The starting design was a nanobody that sat against a cupin type-2 domain-containing protein, using its third complementarity-determining region (CDR3) and part of its framework. All structures and binding effects described here were inferred by computation, and none was observed in an experiment.

Target sequence: MIDKIKWDQVTEEWVSPNISRRLVYLNNVMVAKLFLRKGTFVPEHHHESEQITWVFKGALEFQIEGRKVVVGEGQVLPIPSNVPHAATALEDTEEVDIFSPIRRDWLEGKDTYLRRT

Starting nanobody: EVQLLESGGGLVQPGGSLRLSCAASGFTFGDHPMSWVRQAPGKGPEWVSGIKENGDDTYYARSVEGRFTISRDNSKNTLYLQMNSLRAEDTAVYYCAKVLPLGKYMRNVIIYHRGQGTLVTVSS

The two are predicted to dock like this:
């Protein structure tokens, strides 16, 4: 049965001491709600999945296409397939990433670039 | 009415062991995947382990793999978590949860019901 879900019903996975995520997905689309502590660095990576990052609180500074792009509250960043990007949390940040196709590497535990301690 | 009743928590030294139990009622237990979820003070609920309906497929968070073992006895409507080699970071309230896994992966689940929890404190 299709029904609504509150984000607090979705389990929280801390992939490092500084990054948590909650995932809701179908066959072809994933929504990830992330929390990043201020100062967190996500190393440069790329993936097949198209990504839209939507910042709800705080700010992320992306390094993408040789540029720095700050994404703050209420702003979105569309990232096409296979475009390399890195990010730094300028504040404690709550943000949503939307992916298509789904991030199978996350579901299979092959996301070592996030799991640095 | 779905009811989940956790037991087996307590105070234990680092390196020790505990076995948690969860008595389930109010639904057909053998038809549902189940999980253990824990919550430390000031944190959101963390998925610990999951088990499919028939008990054959088990899954573990990286932080507990090799130390914890989930099991179920569908004839007794009971879910178990054997916790070995306990560490201070395992200190939390542990909840038995009736869950919906999204697809075939259990690492990220939707919690439909959970009990009141049982406190596990790991302290020297």
């Amino acid at each position: 049965m299709i029904d609504k879900i509150k984000w607090d019903q979705v389990t929280e996975e801390w992939v490092s001491p500084n990054i948590s995520r909650r995932l809701v997905y179908l066959n072809n689309v994933m929504v990830a709600k992330l929390f990043l502590r201020k100062g967190t660095f996500v190393p440069e990576h790329h993936h097949e999945s198209e990504q839209i990052t939507w910042v709800f609180k705080g700010a992320l500074e992306f390094q993408i296409e040789g540029r720095k792009v700050v994404v703050g509250e209420g702003q979105v960043l569309p990232i096409p397939s296979n475009v390399p990007h890195a990010a730094t949390a300028l504040e404690d940040t709550e943000e949503v990433d939307i992916f298509s196709p789904i991030r199978r590497d996350w579901l299979e535990g092959k996301d070592t670039y996030l799991r640095r301690t | 009415e779905v009811q989940l009743l956790e037991s087996g928590g307590g105070l234990v030294q680092p390196g020790g062991s505990l076995r948690l139990s969860c008595a389930a009622s109010g639904f057909t237990f053998g038809d549902h995947p189940m999980s253990w979820v824990r919550q430390a003070p000031g944190k959101g609920p963390e998925w610990v382990s999951g088990i499919k309906e028939n008990g054959d497929d088990t899954y573990y968070a990286r932080s507990v793999e090799g130390r914890f073992t989930i099991s179920r006895d569908n004839s007794k409507n009971t879910l178990y978590l054997q916790m070995n080699s306990l560490r201070a970071e395992d200190t939390a309230v542990y909840y038995c949860a009736k869950v919906l896994p999204l697809g075939k992966y259990m690492r990220n689940v939707i919690i439909y019901h959970r009990g009141q929890g049982t406190l596990v404190t790991v302290s020297s």

Residues are numbered sequentially along each chain, without an antibody numbering scheme. In CDR3, Val109 and Ile111 paired their backbones with target Thr11 and Gln9, while Ile110 rested on target Ile5. Binder Leu102, Tyr105 and Asn108 covered a largely hydrophobic patch formed by target Leu23, Val24, Tyr25 and Leu107. In the framework, Gly44 and Pro45 hydrogen-bonded to target Glu12, and Trp47 lay against target Thr11.

Round 1 put tyrosine in place of Val109 and valine in place of Ile111, the binder residues paired with target Thr11 and Gln9. Together the mutations were predicted to diminish binding. No reliable pose emerged, so neither the added bulk at 109 nor the shorter side chain at 111 could be singled out.

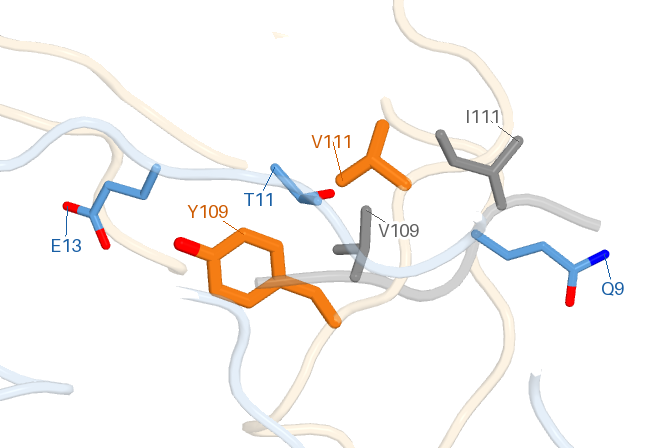
Tyrosine in place of Val109 and valine in place of Ile111, with old side chains gray, new ones orange, and target Gln9, Thr11 and Glu13 blue. Only one of the repeated predictions is pictured each time, with dashes for its possible hydrogen bonds; the description keeps to bonds found in a majority of the models.

Round 2 tried phenylalanine in place of Leu102, which touched target Val24 and Tyr25, and proline in place of Asn108, which touched target Leu23. Predicted binding diminished, and the nanobody could not be placed with confidence. Proline may have restricted the loop, or the phenyl ring may have fitted poorly.

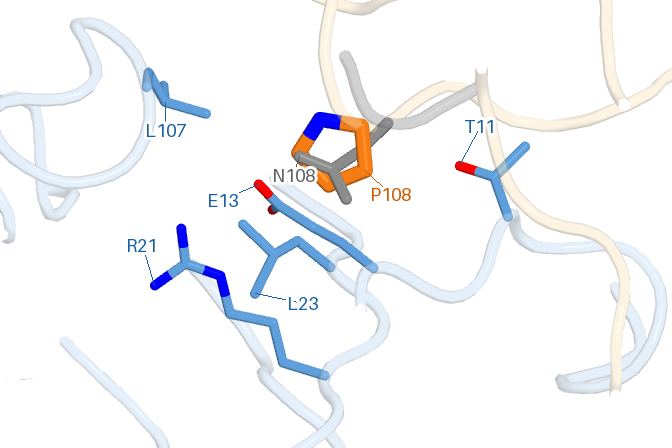
Proline in place of Asn108, near target Glu13, Arg21, Leu23 and Leu107.

In round 3, the binder took valine in place of Tyr105, which lay on target Tyr25 and Leu107, and asparagine in place of Tyr112, which grazed target Gln9. The pair was predicted to diminish binding. The pose was uncertain, though removing both rings plausibly cost packing surface.

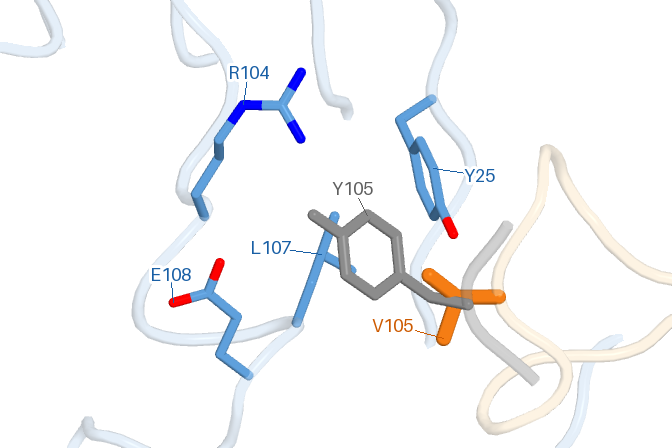
Valine in place of Tyr105, with target Tyr25, Arg104, Leu107 and Glu108.

Round 4 tested tyrosine in place of Val109 alone, at the backbone pairing with target Thr11. This mutation diminished predicted binding. There was no dependable pose to inspect, but valine favors an extended backbone and may have supported the pairing better than a bulky ring.

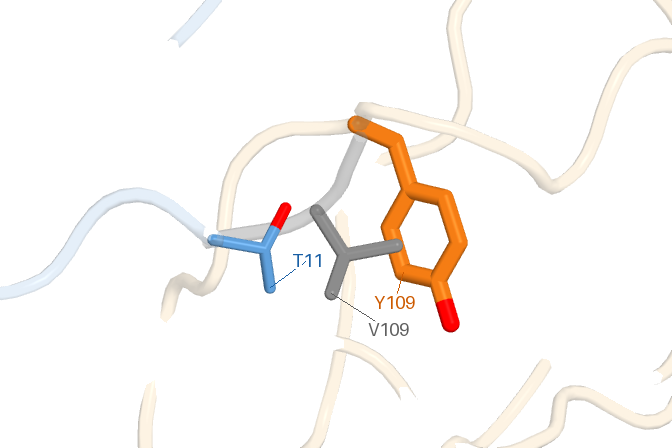
Tyrosine in place of Val109, beside target Thr11.

Round 5 put serine in place of Ile111, which hydrogen-bonded through its backbone to target Gln9 and leaned on target Thr11. Binding was predicted to diminish. The new contacts were unresolved, but a small polar side chain would probably cover the threonine less well.

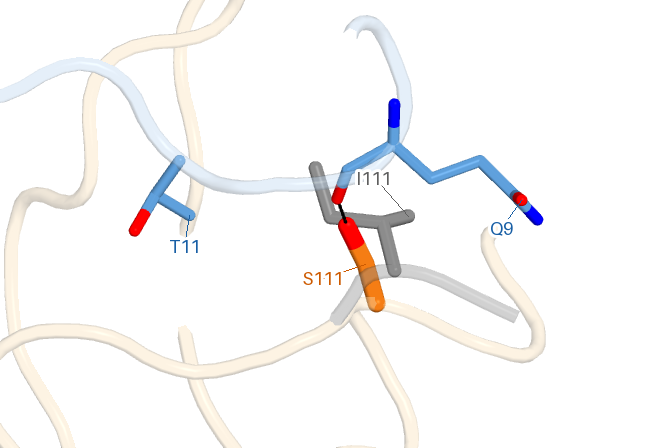
Serine in place of Ile111, beside target Gln9 and Thr11.

Round 6 introduced phenylalanine in place of Tyr105, removing the hydroxyl from the ring that met target Tyr25 and Leu107. Predicted binding was essentially unchanged, and the starting design was retained. Although the pose was unreliable, the result suggested that the hydroxyl contributed little.

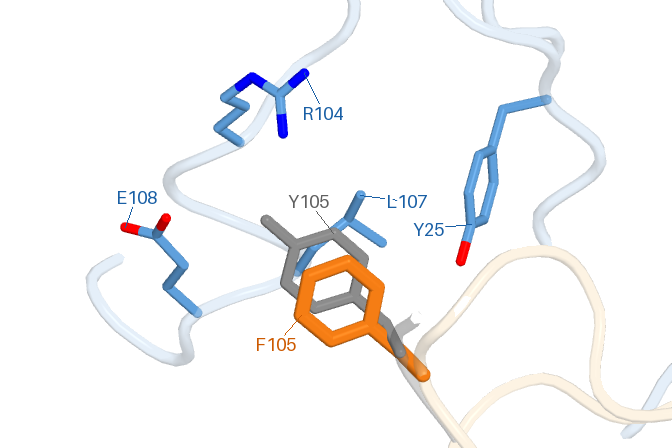
Phenylalanine in place of Tyr105, with target Tyr25, Arg104, Leu107 and Glu108.

Round 7 put asparagine in place of both Arg107, which sat near the like-charged target Arg115, and Ile110, which rested on target Ile5. The combination was predicted to diminish binding. No trustworthy pose was available, but lost hydrophobic contact may have outweighed any relief of charge repulsion.

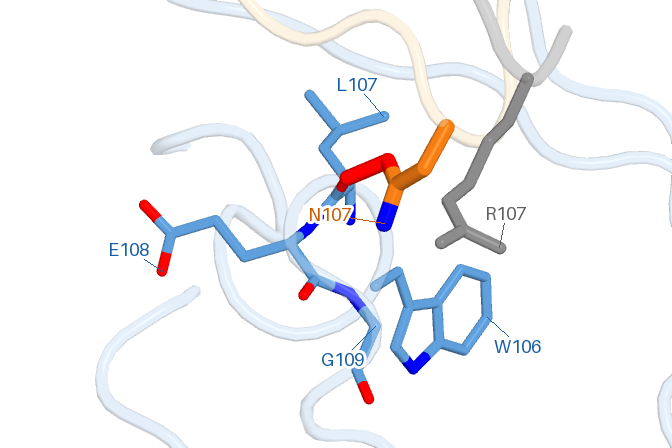
Asparagine in place of Arg107, near target Trp106, Leu107, Glu108 and Gly109.

Round 8 tried phenylalanine in place of Asn108, a polar residue lying against target Leu23. It was predicted to boost binding greatly, and this became the best design so far. The ring reached both Leu23 and Leu107 of the target, probably burying hydrophobic surface that the amide had covered poorly. Nearby, binder Arg107 gained a hydrogen bond to the backbone of target Trp106, though it also approached the positive target Arg21, and binder Tyr105 met target Glu108. Binder Leu102 lost contact with target Val24, and binder Arg62 no longer lay against target Arg115.

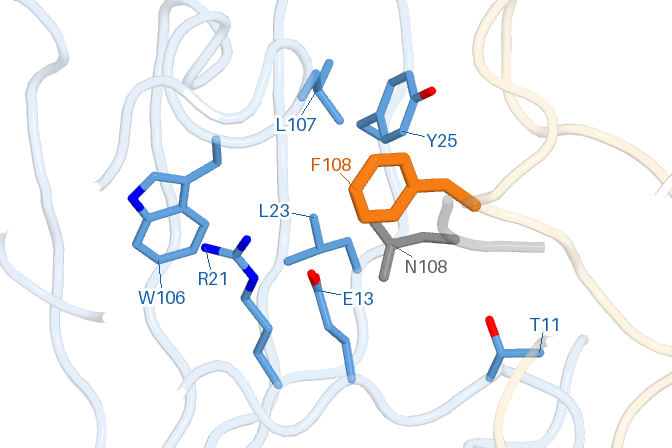
Phenylalanine in place of Asn108, among target Arg21, Leu23, Tyr25, Trp106 and Leu107.

With Phe108 carried forward, round 9 added leucine in place of Phe29, a CDR1 residue with no lasting target contact. The mutation boosted predicted binding and was kept. Leucine made no consistent contact either, so the interface offered no direct explanation.

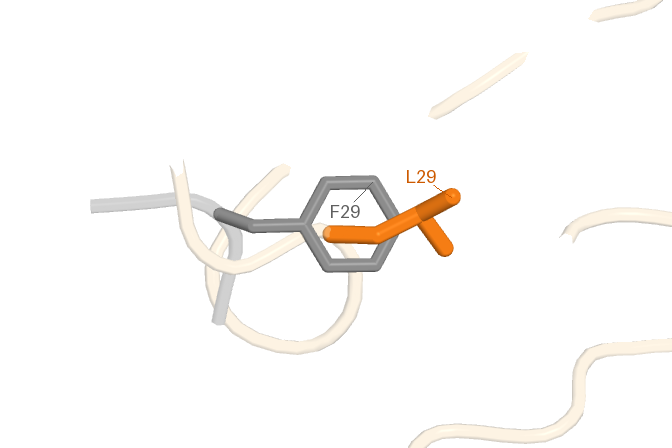
Leucine in place of Phe29, with no target residue close enough to be drawn.

Round 10 put tyrosine in place of Leu102, which now touched only Tyr25 on the target. Binding was predicted to diminish sharply. The new residue reached target Ile5, Val24 and Tyr25 and made a backbone hydrogen bond to the last. However, two contacts present in the best design so far disappeared: a hydrogen bond from binder Tyr105 to target Glu108, and packing between binder Ile110 and target Val10. The larger side chain may have gained its contacts by displacing the rest of the loop.

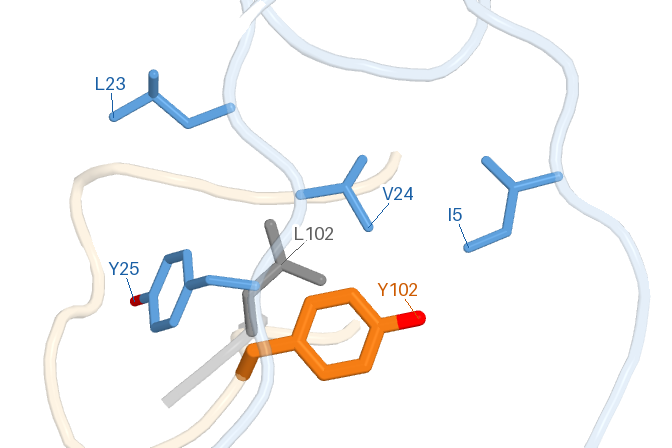
Tyrosine in place of Leu102, with target Ile5, Leu23, Val24 and Tyr25.

In round 11, the mutation was arginine in place of Leu100, which had no stable contact with the target. Predicted binding stayed about level, and the mutation was dropped. Arginine only brushed target Met1 and Ile5, while binder Leu102 regained target Val24. Position 100 was probably too peripheral to matter much.

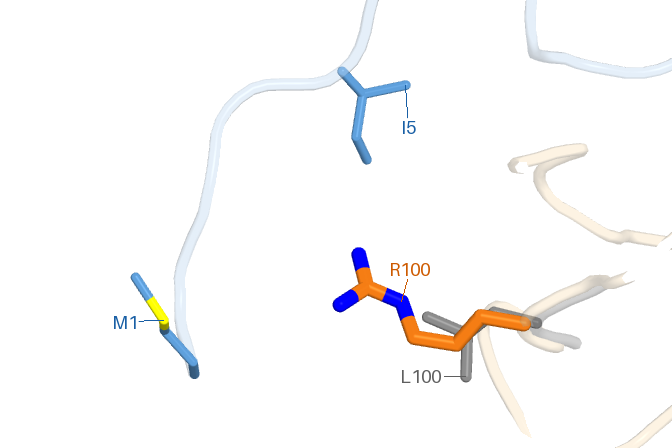
Arginine in place of Leu100, near target Met1 and Ile5.

Round 12 introduced phenylalanine in place of Gly103, which lightly touched target Tyr25. This was predicted to diminish binding greatly. The ring lay across target Tyr25, Leu26 and Asn27, but the same contacts to target Glu108 and Val10 were lost as in round 10. The loop may have needed glycine's small size or backbone freedom to sit well.

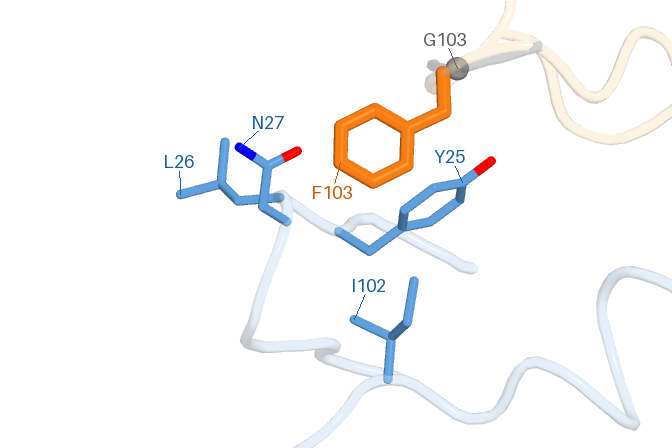
Phenylalanine in place of Gly103, with target Tyr25, Leu26, Asn27 and Ile102.

Round 13 combined tyrosine in place of Leu102, next to target Tyr25, with phenylalanine in place of Tyr105, which rested on target Leu107 and Glu108 and hydrogen-bonded to the latter. Predicted binding diminished steeply. Binder Tyr102 contacted target Val24 and Tyr25, and Phe105 kept the ring's packing without the hydrogen bond, while binder Ile110 lost target Val10. Given round 10, tyrosine at 102 was the likelier cause.

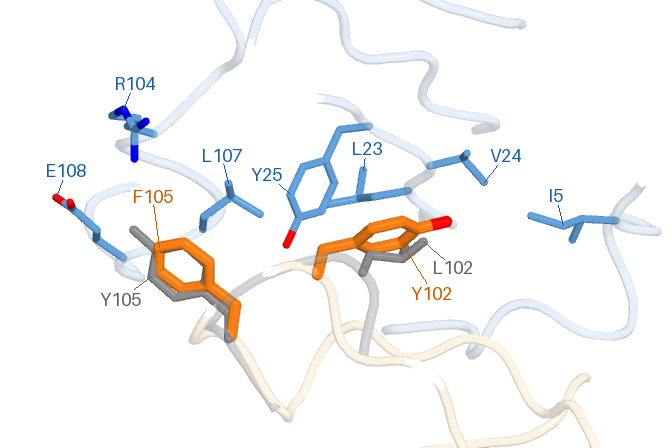
Tyrosine in place of Leu102 and phenylalanine in place of Tyr105, with target Val24, Tyr25, Leu107 and Glu108.

Round 14 tested valine in place of Tyr105, the ring on target Leu107 and Glu108. The mutation was predicted to diminish binding by a wide margin. Valine reached neither residue and merely skimmed target Tyr25. Among other shifts, binder Arg107 lost a salt bridge to target Glu13. A short, branched side chain apparently could not span the distance to the target's helix.

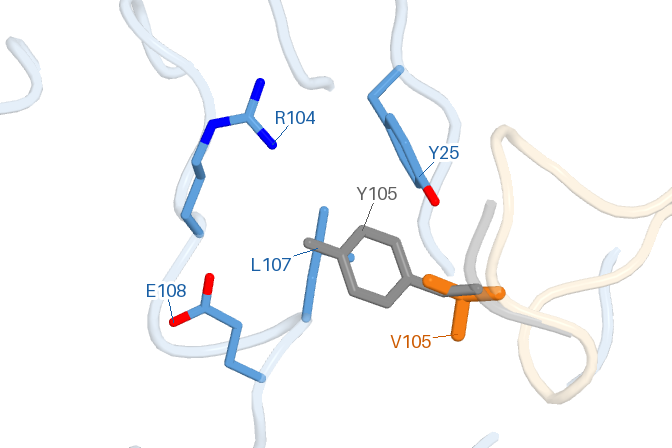
Valine in place of Tyr105, near target Tyr25, Arg104, Leu107 and Glu108.

Round 15 put asparagine back in place of Phe108, which bridged target Leu23 and Leu107. The reversal greatly diminished predicted binding. Asparagine kept only the Leu23 contact, and binder Arg107 lost both its salt bridge to target Glu13 and its hydrogen bond to target Trp106. This suggested that the ring helped position its neighbor as well as covering the leucines.

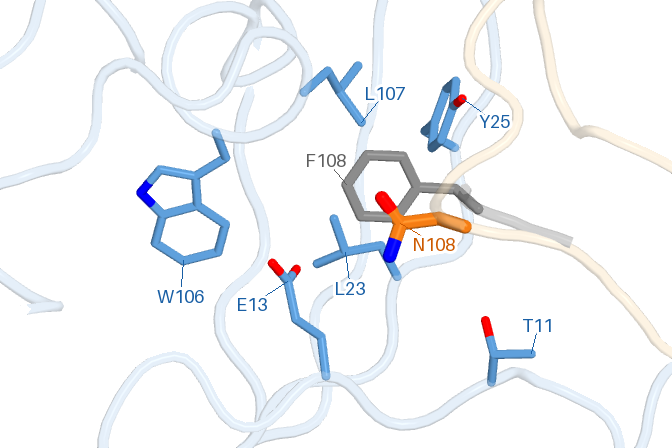
Asparagine in place of Phe108, with target Glu13, Leu23, Trp106 and Leu107.

Round 16 paired phenylalanine in place of Tyr105, on target Leu107 and Glu108, with lysine in place of Tyr112, which scarcely reached target Gln9. Together they were predicted to boost binding, and both joined the best design so far. Binder Phe105 preserved the packing but gave up the hydrogen bond, and Lys112 had no persistent target contact. These contacts did not explain the gain. Phenylalanine alone had been neutral in round 6, but on a different background, so neither mutation could take sole credit.

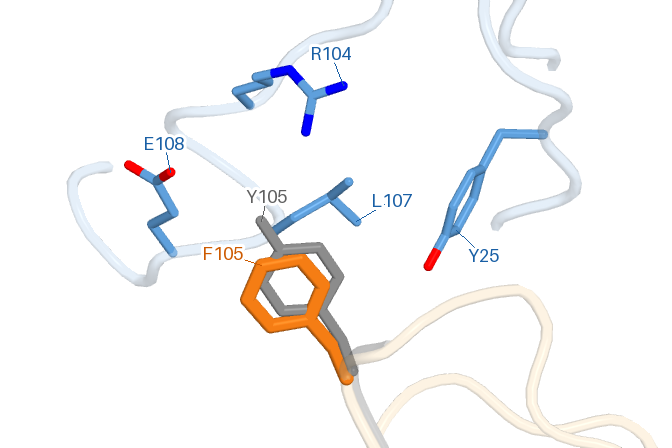
Phenylalanine in place of Tyr105, beside target Tyr25, Arg104, Leu107 and Glu108.

On this updated design, round 17 again tried asparagine in place of Phe108, at its contact with target Leu23 and Leu107. Binding was predicted to diminish greatly. Position 108 lost target Leu107, and binder Arg107 lost its hydrogen bonds to the backbone of target Trp106 and Leu107. The ring again appeared to hold this stretch of CDR3 against the helix.

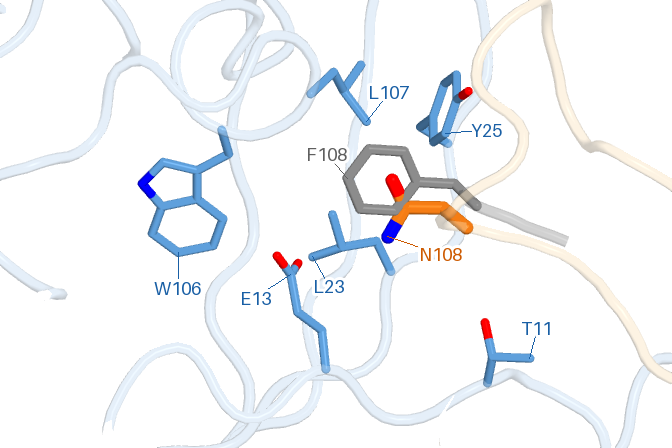
Asparagine in place of Phe108, near target Leu23, Tyr25, Trp106 and Leu107.

Round 18 put histidine in place of Val109, whose backbone hydrogen-bonded to target Thr11. It was predicted to diminish binding severely. Histidine kept the backbone-to-backbone bond and lay against the threonine, but lost valine's other hydrogen bond to it, while the backbone of binder Arg107 gained one. As with tyrosine earlier, a ring may have suited this closely paired segment less well than compact valine.

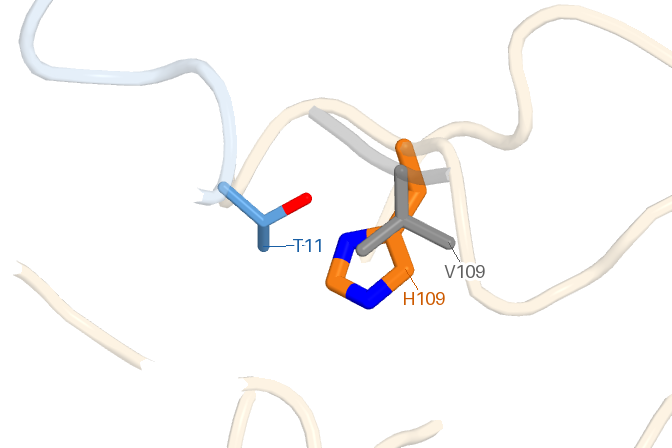
Histidine in place of Val109, beside target Thr11.

The best design overall came from round 16. It carried leucine in place of Phe29, phenylalanine in place of both Tyr105 and Asn108, and lysine in place of Tyr112. Together these were predicted to boost binding greatly over the start, with moderate confidence in the modelled interface.

Final nanobody: EVQLLESGGGLVQPGGSLRLSCAASGFTLGDHPMSWVRQAPGKGPEWVSGIKENGDDTYYARSVEGRFTISRDNSKNTLYLQMNSLRAEDTAVYYCAKVLPLGKFMRFVIIKHRGQGTLVTVSS

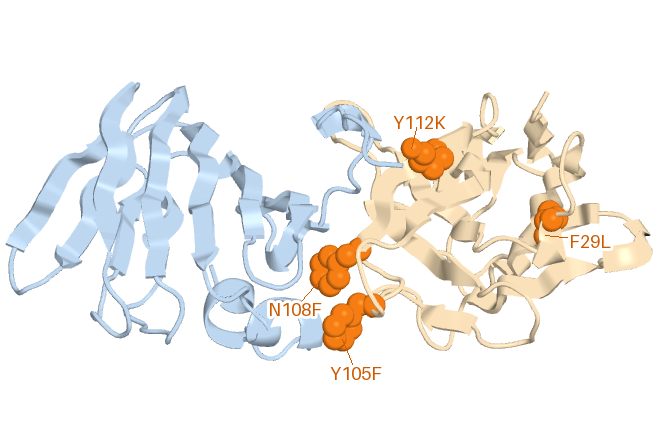
The whole final complex, with the target pale blue, the binder pale orange and the side chains that differ from the start as orange spheres.

Above all, the predictions favored a hydrophobic ring at binder position 108, spanning target Leu23 and Leu107. They favored a second ring at 105, against target Leu107 and Glu108, with no need for a hydroxyl. Branched aliphatic residues were preferred at binder positions 109 to 111, where the backbone paired with target Gln9 and Thr11 and Ile110 covered target Ile5, although 110 was never changed alone. Framework contacts with target Thr11, Glu12 and Trp14 completed the interface but were not varied. Binder Leu29 and Lys112 belonged to the favored design without an evident role at the interface.

The predictions disfavored rings at binder positions 102, 103 and 109, where leucine, glycine and valine respectively fared better, and they disfavored valine at 105, asparagine at 108 and serine at 111. Added bulk helped between the two target leucines, whereas bulk at 102 or 103, beside target Tyr25, made new contacts and still diminished predicted binding.